# Substitutions in a nanobody against a Shinella DUF982 protein

The target was a DUF982 domain-containing protein from Shinella, and the sequence used may represent one domain of it.

Target sequence: MRVPVLVDWPASVIVNLDELGGPQIVGSTREAAFLLMQFWPTRRGQAFGEALRLCADALDAHVDPKVARRAFLKAAEEAGIVVRLH

Starting nanobody sequence: EVQLVESGGGVVQPGGSLRLSCAASGFDFSKYTLYWYRQAAGIERELIASILWRNMVYYVDSVKGRFTISRDNSENTMYLQMNSLRAEDTGLYYCASNSMYGGPKTINIDYWGQGTLVTVSS

The two are predicted to dock like this:
């Protein structure tokens, strides 16, 4: 029996998304892709486009999930939605 | 000229299956998000699924697990496999597209197909 291994990020990114009622804890590339595609508040930036591409690449195992996490964080910074703890 | 043409609609019994196709011309699929919307009588169009590239997919909860969106780049065609159909799935199904920067709000959709009718009745 093969048990699938979910590829999680070593540390979560927290983003504030008004359409979802506030802070969202994002711990995986799959969650990040979902938010980028459906709920991202502004879609004009270069970091947003790069995050989409790198999340797709990571889901295909073409890049390390940490690369997708870094790209997602940059897109969240570009959109001004990062929630920092302490 | 960009064109989107849906096909595969029809009449099916509850529990049955249908496969919709959306043939696209006039643009490079790799740079566009593609969507399926549906419209029941008296209701606004609703998003049911989207796909960017081959692996960035989204489904609304009401169809998740029953519908599968996919694409074939060599045929420039998107598909919607619909299984376990229910009466509430009846409606006009539209293919739609915009750039990956546009997002799923209907005001931001650049191109619409004409729709294909799906009727689920016993």
């Amino acid at each position: 029996m093969r048990v699938p291994v979910l590829v999680d990020w070593p540390a979560s990114v927290i983003v504030n998304l008004d359409e979802l009622g506030g802070p969202q804890i994002v711990g995986s590339t799959r969650e990040a892709a979902f938010l980028l595609m459906q709920f991202w508040p502004t879609r004009r930036g270069q970091a947003f486009g790069e995050a989409l591409r790198l999340c797709a690449d990571a889901l295909d195992a073409h890049v390390d999930p940490k690369v997708a996490r870094r790209a997602f964080l940059k897109a969240a910074e570009e959109a001004g939605i990062v929630v920092r703890l302490h | 000229e960009v064109q989107l043409v849906e096909s595969g609609g029809g009449v099916v019994q509850p529990g049955g299956s249908l496969r919709l196709s959306c043939a696209a011309s006039g643009f490079d699929f790799s740079k566009y998000t593609l969507y399926w919307y549906r419209q029941a009588a008296g209701i606004e169009r609703e998003l049911i699924a989207s796909i960017l590239w081959r692996n960035m997919v989204y489904y609304v909860d009401s169809v998740k697990g029953r519908f599968t969106i996919s694409r074939d780049n060599s045929e420039n065609t998107m598909y919607l496999q619909m299984n376990s159909l229910r009466a509430e799935d009846t409606g006009l199904y539209y293919c739609a597209s915009n750039s990956m920067y546009g997002g799923p709000k209907t005001i931001n959709i650049d191109y619409w197909g004409q729709g294909t009718l799906v009727t689920v009745s016993s």

The site was mostly helical. It combined hydrophobic target residues, including Phe34, Met37, Leu52 and Ala56, with polar Gln38, charged Asp60 and a loop residue, Arg43. The nanobody approached through its CDR2 and CDR3 loops. Numbering here is sequential along each chain and follows no antibody scheme.

All structures and outcomes were computed from models of the interface, and none was measured. Each mutant was built on, and compared with, the best design so far, called the template.

## Asp28Thr + Arg54Phe + Val57Ile

In the binder's CDR2, Arg54 formed a salt bridge with target Asp60 and Val57 grazed target Met37; Asp28 in CDR1 had no steady contact. This variant was predicted to lose much of its affinity. It could not be placed reliably on the target. The lost salt bridge was a plausible cause, though the three substitutions were not separated.

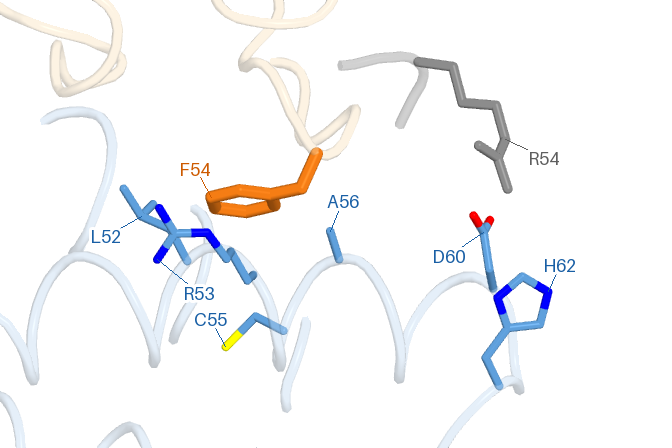
Arg54Phe laid onto the template's pose near target Ala56 and Asp60, with the old side chain gray, the new one orange and target residues blue. Each close-up shows one of several predicted models, with close polar atoms joined by dashes; some don't hold up in repeat predictions, and the text doesn't count them.

## Arg54Phe

Here only binder Arg54, the partner of target Asp60, was replaced. The resulting binder was expected to grip far less firmly than the template. No dependable pose emerged, suggesting that in this setting an uncharged ring could not make up for the charge pair.

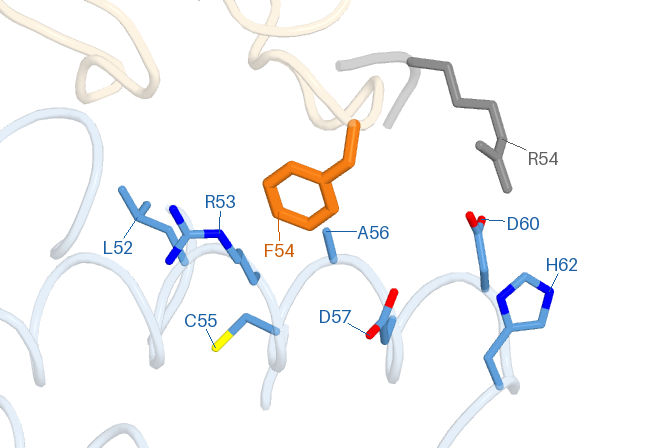
Arg54Phe overlaid on the template's pose, beside target Ala56, Asp57 and Asp60.

## Trp53Leu + Asn55Asp + Met100Gly

Binder Trp53 lay against target Leu52, Arg53 and Ala56, binder Asn55 hydrogen-bonded to that alanine's backbone, and Met100 in CDR3 touched target Leu52. The prediction was a severe impairment. The binding geometry was unresolved, but the smaller side chains may have given up hydrophobic packing, and the new aspartate may have repelled target Asp60.

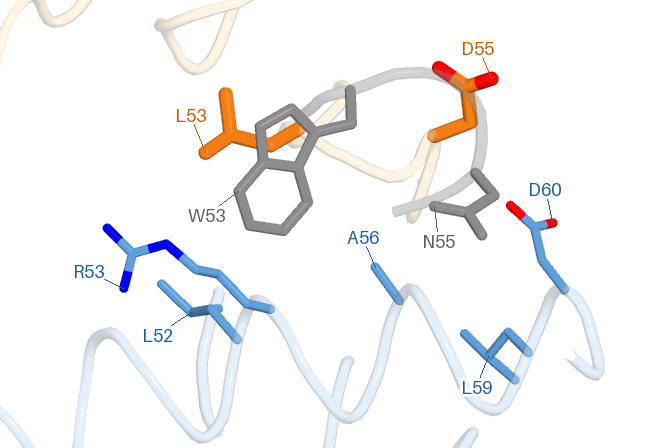
Trp53Leu and Asn55Asp on the template's pose, near target Leu52, Arg53, Ala56 and Asp60.

## Arg54Leu + Met56Leu + Tyr58Phe

Besides the salt-bridging Arg54, this mutant changed binder Met56, nestled among target Ala33, Met37, Leu52, Cys55 and Ala56, and binder Tyr58, which rested on target Phe34 and Gln38. The variant's modelled affinity fell sharply, and its position became uncertain. Losing a charge, a flexible unbranched chain or a hydroxyl could each have contributed.

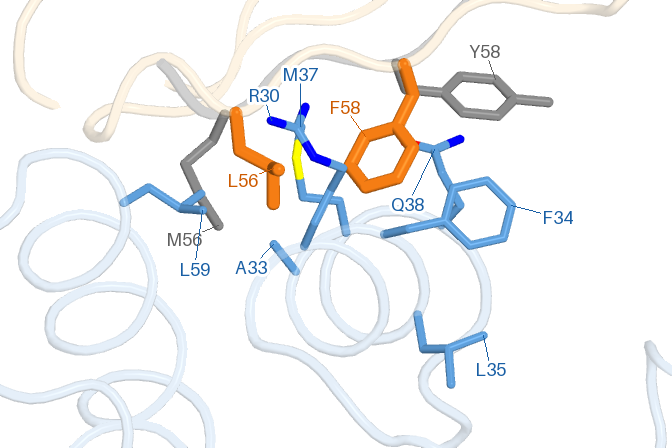
Met56Leu and Tyr58Phe on the template's pose, near target Ala33, Phe34, Met37 and Gln38.

## Thr33Asn

Thr33, in the binder's CDR1, made no lasting contact with the target. Asparagine there yielded a binder predicted to hold much less firmly. It had no reliable pose, and the contacts did not explain why.

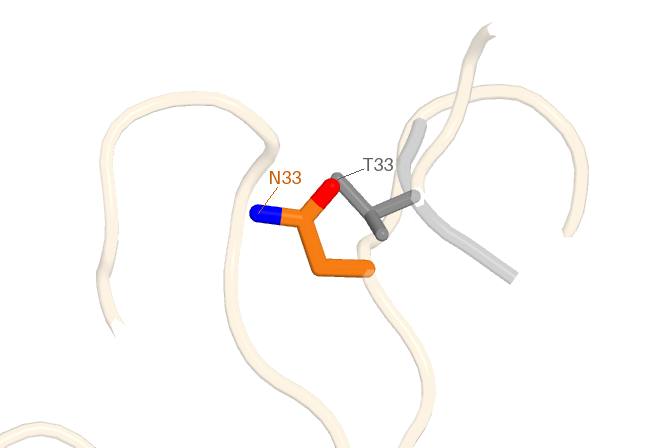
Thr33Asn in the binder, with no target residue close enough to draw.

## Ser50Pro + Asn55Phe + Gly102Ile

Binder Ser50 hydrogen-bonded to target Gln38 and binder Asn55 to the backbone of target Ala56, while Gly102 in CDR3 brushed target Arg43. A large impairment was the computed result, with no convincing placement. Neither proline nor phenylalanine has a side chain able to make such hydrogen bonds, although restricting the loops' backbones may also have mattered.

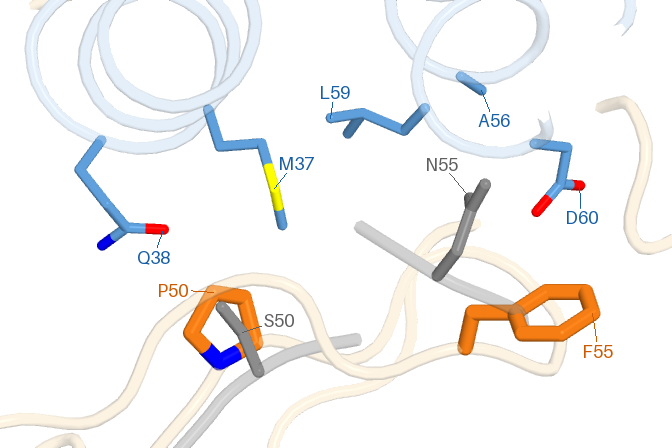
Asn55Phe and Ser50Pro on the template's pose, with target Gln38, Ala56 and Leu59.

## Ile51Val + Val57Tyr + Gly102Asp

All three binder residues were peripheral: Ile51 and Val57 skimmed target Met37, and Gly102 just reached target Arg43. The variant was predicted to lose affinity heavily. Its pose was undetermined, and such faint contacts offered little explanation; altered loop shape was one possibility.

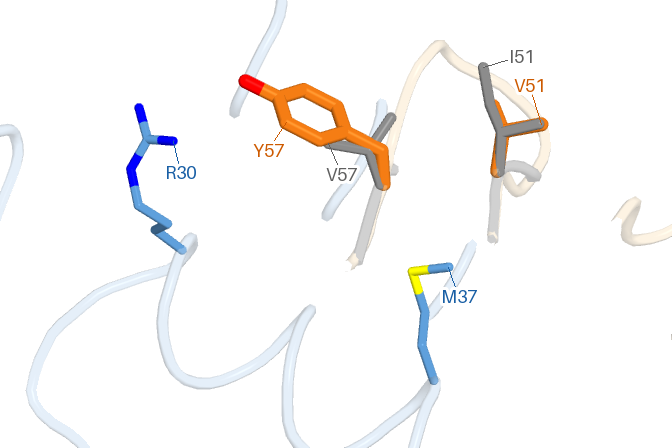
Val57Tyr and Ile51Val on the template's pose, with target Arg30 and Met37.

## Tyr58Asn

Binder Tyr58 leaned on target Phe34 and Gln38. Exchanging it for asparagine gave a far weaker predicted grip. No trustworthy complex formed in the model, probably because a short amide could not cover the helix surface as an aromatic ring had.

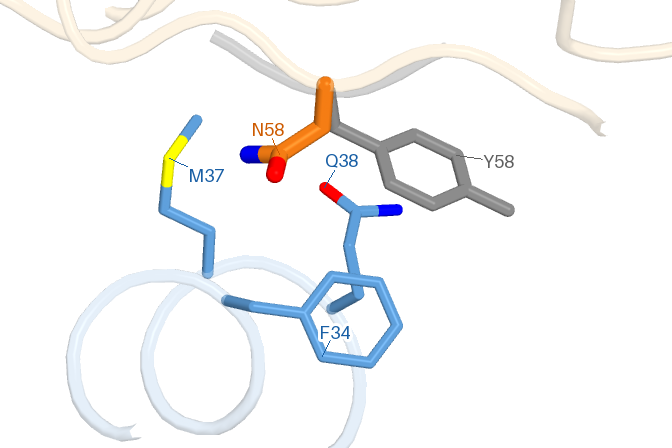
Tyr58Asn on the template's pose, facing target Phe34, Met37 and Gln38.

## Ile51Arg

Ile51 in CDR2 made only glancing contact with target Met37. Arginine there was computed to be a major impairment, leaving the binder without a clear orientation. This position usually faces into a nanobody's fold, where a long charged side chain could have disturbed the loop's support.

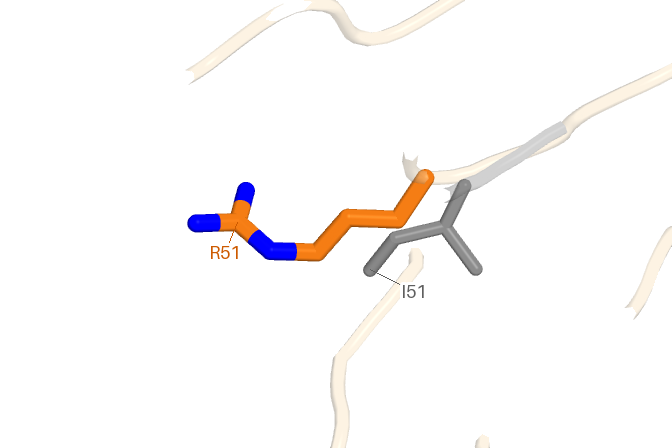
Ile51Arg on the template's pose, with no target residue within drawing distance.

## Gly103Ala

Gly103 in CDR3 lightly touched target Arg43. The alanine variant was expected to lose a great deal of affinity. It could not be positioned with confidence; perhaps the loop needed glycine's backbone freedom or had no room for a methyl group.

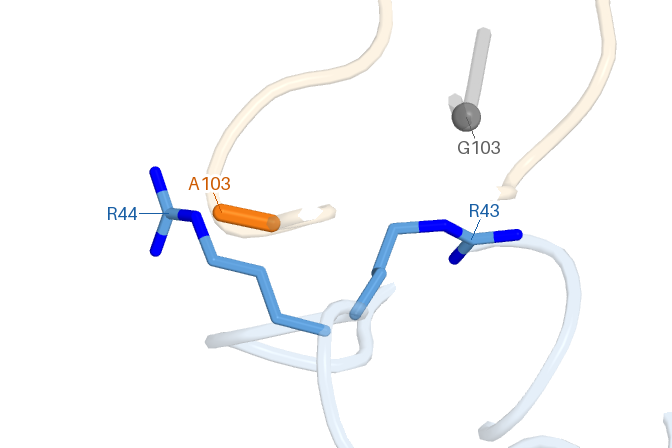
Gly103Ala on the template's pose, near target Arg43 and Arg44.

## Val57Ile

Binder Val57 sat at the fringe of the interface, just reaching target Met37. Isoleucine yielded a binder predicted to grip more firmly, and this mutant became the template. Ile57 still only grazed the methionine, but binder Tyr101 gained a backbone hydrogen bond to target Arg43. The benefit of the slightly larger side chain therefore seemed indirect, perhaps a small adjustment in how the binder sat.

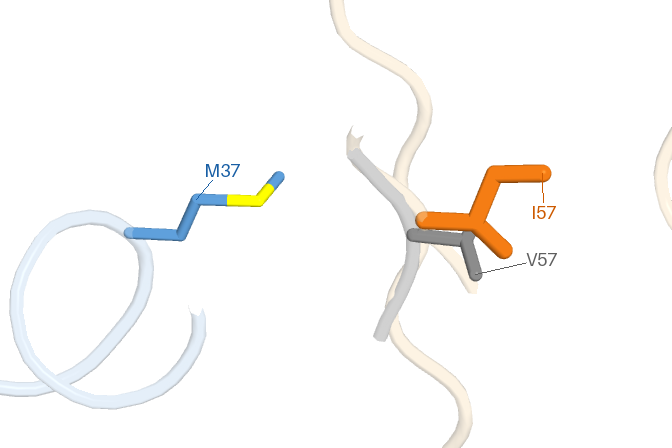
Val57Ile beside target Met37.

## Arg54Phe on the Ile57 template

With Ile57 in place, phenylalanine again replaced the binder arginine that paired with target Asp60. The prediction was a steep impairment, with no settled pose. Ile57 apparently could not compensate for the missing salt bridge.

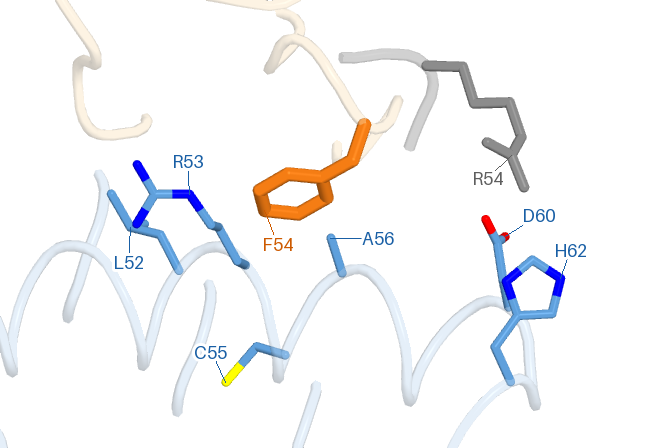
Arg54Phe laid onto the template's pose, near target Ala56, Asp60 and His62.

## Thr33Asn + Arg54Phe + Ile107Glu

Binder Arg54 paired with target Asp60, whereas neither Thr33 in CDR1 nor Ile107 in CDR3 touched the target consistently. This variant was predicted to gain greatly in affinity, and all three substitutions were carried forward.

The pose shifted. Binder Phe54 made a backbone hydrogen bond to target Arg30 and packed against target Arg30, Ala33, Phe34, Met37 and Leu59, a largely hydrophobic patch suited to a ring. Binder Asn33 brushed target Met37, and binder Glu107 had no steady partner. Binder Leu52 and Trp53 both left target Leu52 for target Met37, with the leucine also reaching target Phe34 and the tryptophan releasing target Arg53.

Thr33Asn and Arg54Phe had each fared badly alone, and Ile107Glu was never tested singly. The gain thus belonged to the combination, which probably allowed a different seating on the target.

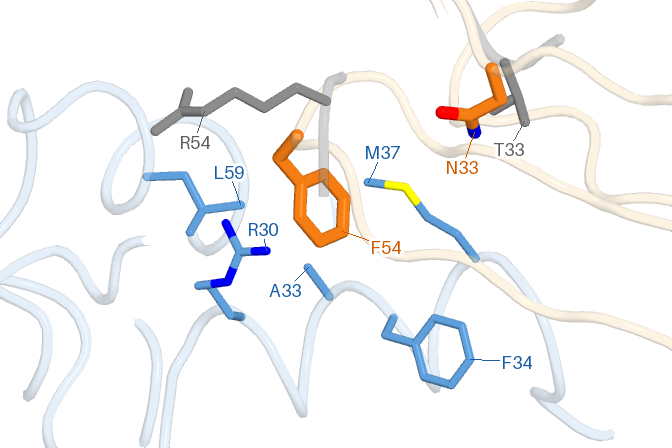
Arg54Phe and Thr33Asn, with the old binder laid onto the new pose, near target Arg30, Ala33, Phe34, Met37 and Leu59.

## Asn108Tyr

Asn108 in CDR3 had marginal contact with target Arg43. Tyrosine gave a binder expected to hold about as firmly, so the template was unchanged. The ring packed against that arginine, but binder Met100 lost its backbone hydrogen bond to it, along with its packing on target Met37 and Ala56. The gain and losses may have cancelled.

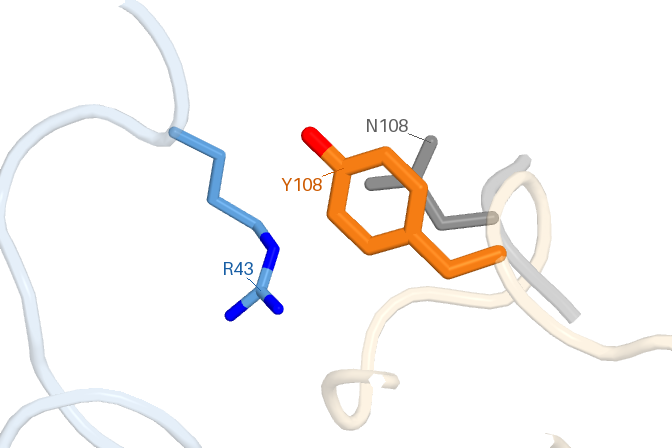
Asn108Tyr next to target Arg43.

## Gly103Ala on the Phe54 template

In the shifted pose, binder Gly103 skimmed target Met37 and Arg43. Alanine was computed to be a large impairment. It kept only the light touch on the methionine. Binder Trp53 and Met100 both lost their packing on target Met37, and Met100 lost its backbone hydrogen bond to target Arg43. New contacts, from binder Trp53 to target Asp60 and from binder Tyr101 to target Arg53 and Ala56, apparently did not compensate. In both templates, glycine seemed to support the shape of CDR3.

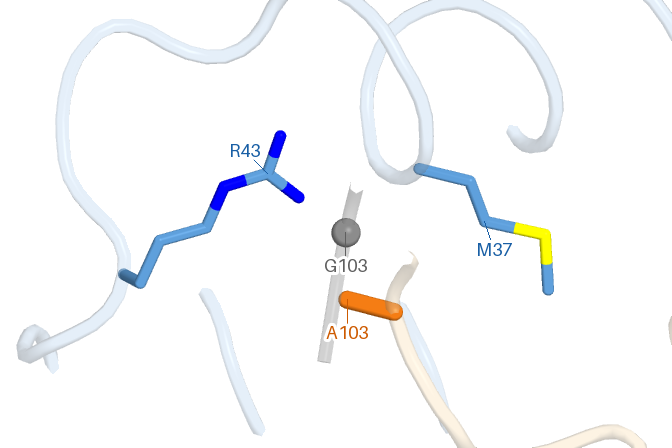
Gly103Ala with target Met37 and Arg43.

## Trp53Met + Met100Gly + Gly102Phe

Binder Trp53 and Met100 both lay against target Met37 and Ala56, with the tryptophan also reaching target Leu59. Binder Met100 and Gly102 made backbone hydrogen bonds to target Arg43. The variant's predicted affinity dropped steeply, and no credible pose remained. Removing the methionine side chain and crowding a glycine position might have disrupted CDR3, but no single substitution could be blamed.

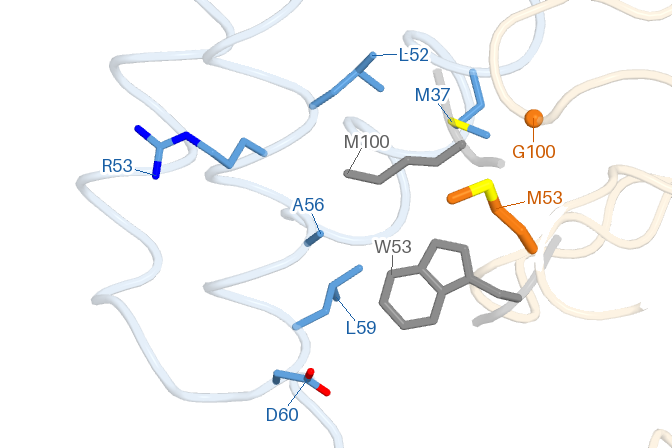
Met100Gly and Trp53Met near target Met37, Leu52, Ala56 and Leu59.

## Trp53Pro

Proline replaced binder Trp53, which covered target Met37, Ala56 and Leu59. This yielded a binder modelled to grip more firmly, and it became the template. Pro53 retained only the packing on target Met37. Next door, binder Phe54 traded packing on target Arg30, Ala33 and Met37 for target Ala56 and Asp60, while binder Met56 gained target Ala33. The compact, rigid proline may have shaped CDR2 so that its neighbours fitted better.

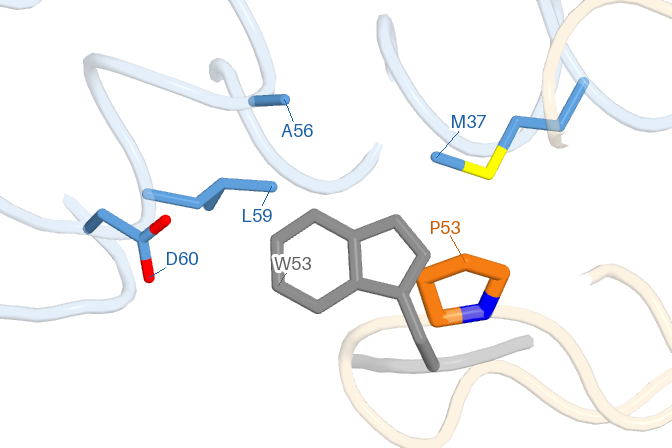
Trp53Pro with target Met37, Ala56, Leu59 and Asp60.

## What this target wanted from a binder

The best design overall carried Thr33Asn + Trp53Pro + Arg54Phe + Val57Ile + Ile107Glu. It ranked far above the start, with a confidently predicted interface.

Final sequence: EVQLVESGGGVVQPGGSLRLSCAASGFDFSKYNLYWYRQAAGIERELIASILPFNMIYYVDSVKGRFTISRDNSENTMYLQMNSLRAEDTGLYYCASNSMYGGPKTENIDYWGQGTLVTVSS

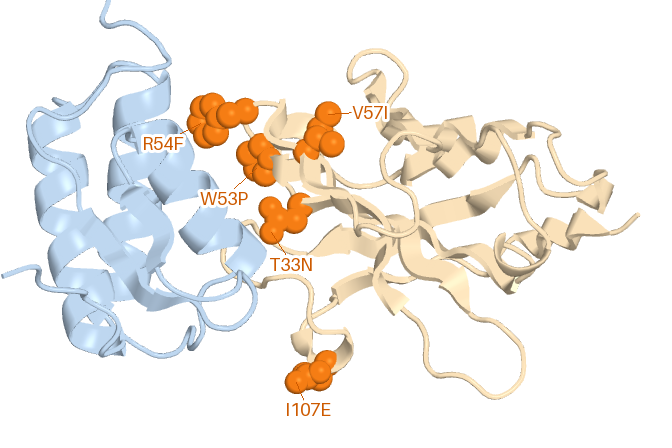
The whole final complex, with the target pale blue, the binder pale orange and side chains that differ from the start as orange spheres.

The predictions favored a hydrophobic CDR2 face against the target's helices. Binder Leu52 and a compact Pro53 covered target Met37, an aromatic Phe54 met target Ala56, Leu59 and Asp60, and a flexible Met56 lay along target Arg30, Ala33 and Phe34. Binder Tyr58 supplied a ring against target Phe34, Gln38 and Phe39, while the small, polar Ser50 hydrogen-bonded to target Gln38. At binder position 57, isoleucine was preferred to valine.

In CDR3, the favored design placed hydrophobic Met100 on target Met37, Leu52 and Ala56, and Pro104 on target Gln38. Binder Tyr101 covered target Phe48, Gly49 and Leu52 and made a backbone hydrogen bond to target Arg43.

The predictions argued against alanine at binder position 103 and, in the starting pose, against arginine at 51 or asparagine at 58. They also disfavored introducing Phe54 or Asn33 alone: binder position 54 did better with arginine in the original pose, and phenylalanine was favored only in the shifted one, alongside Asn33 and Glu107.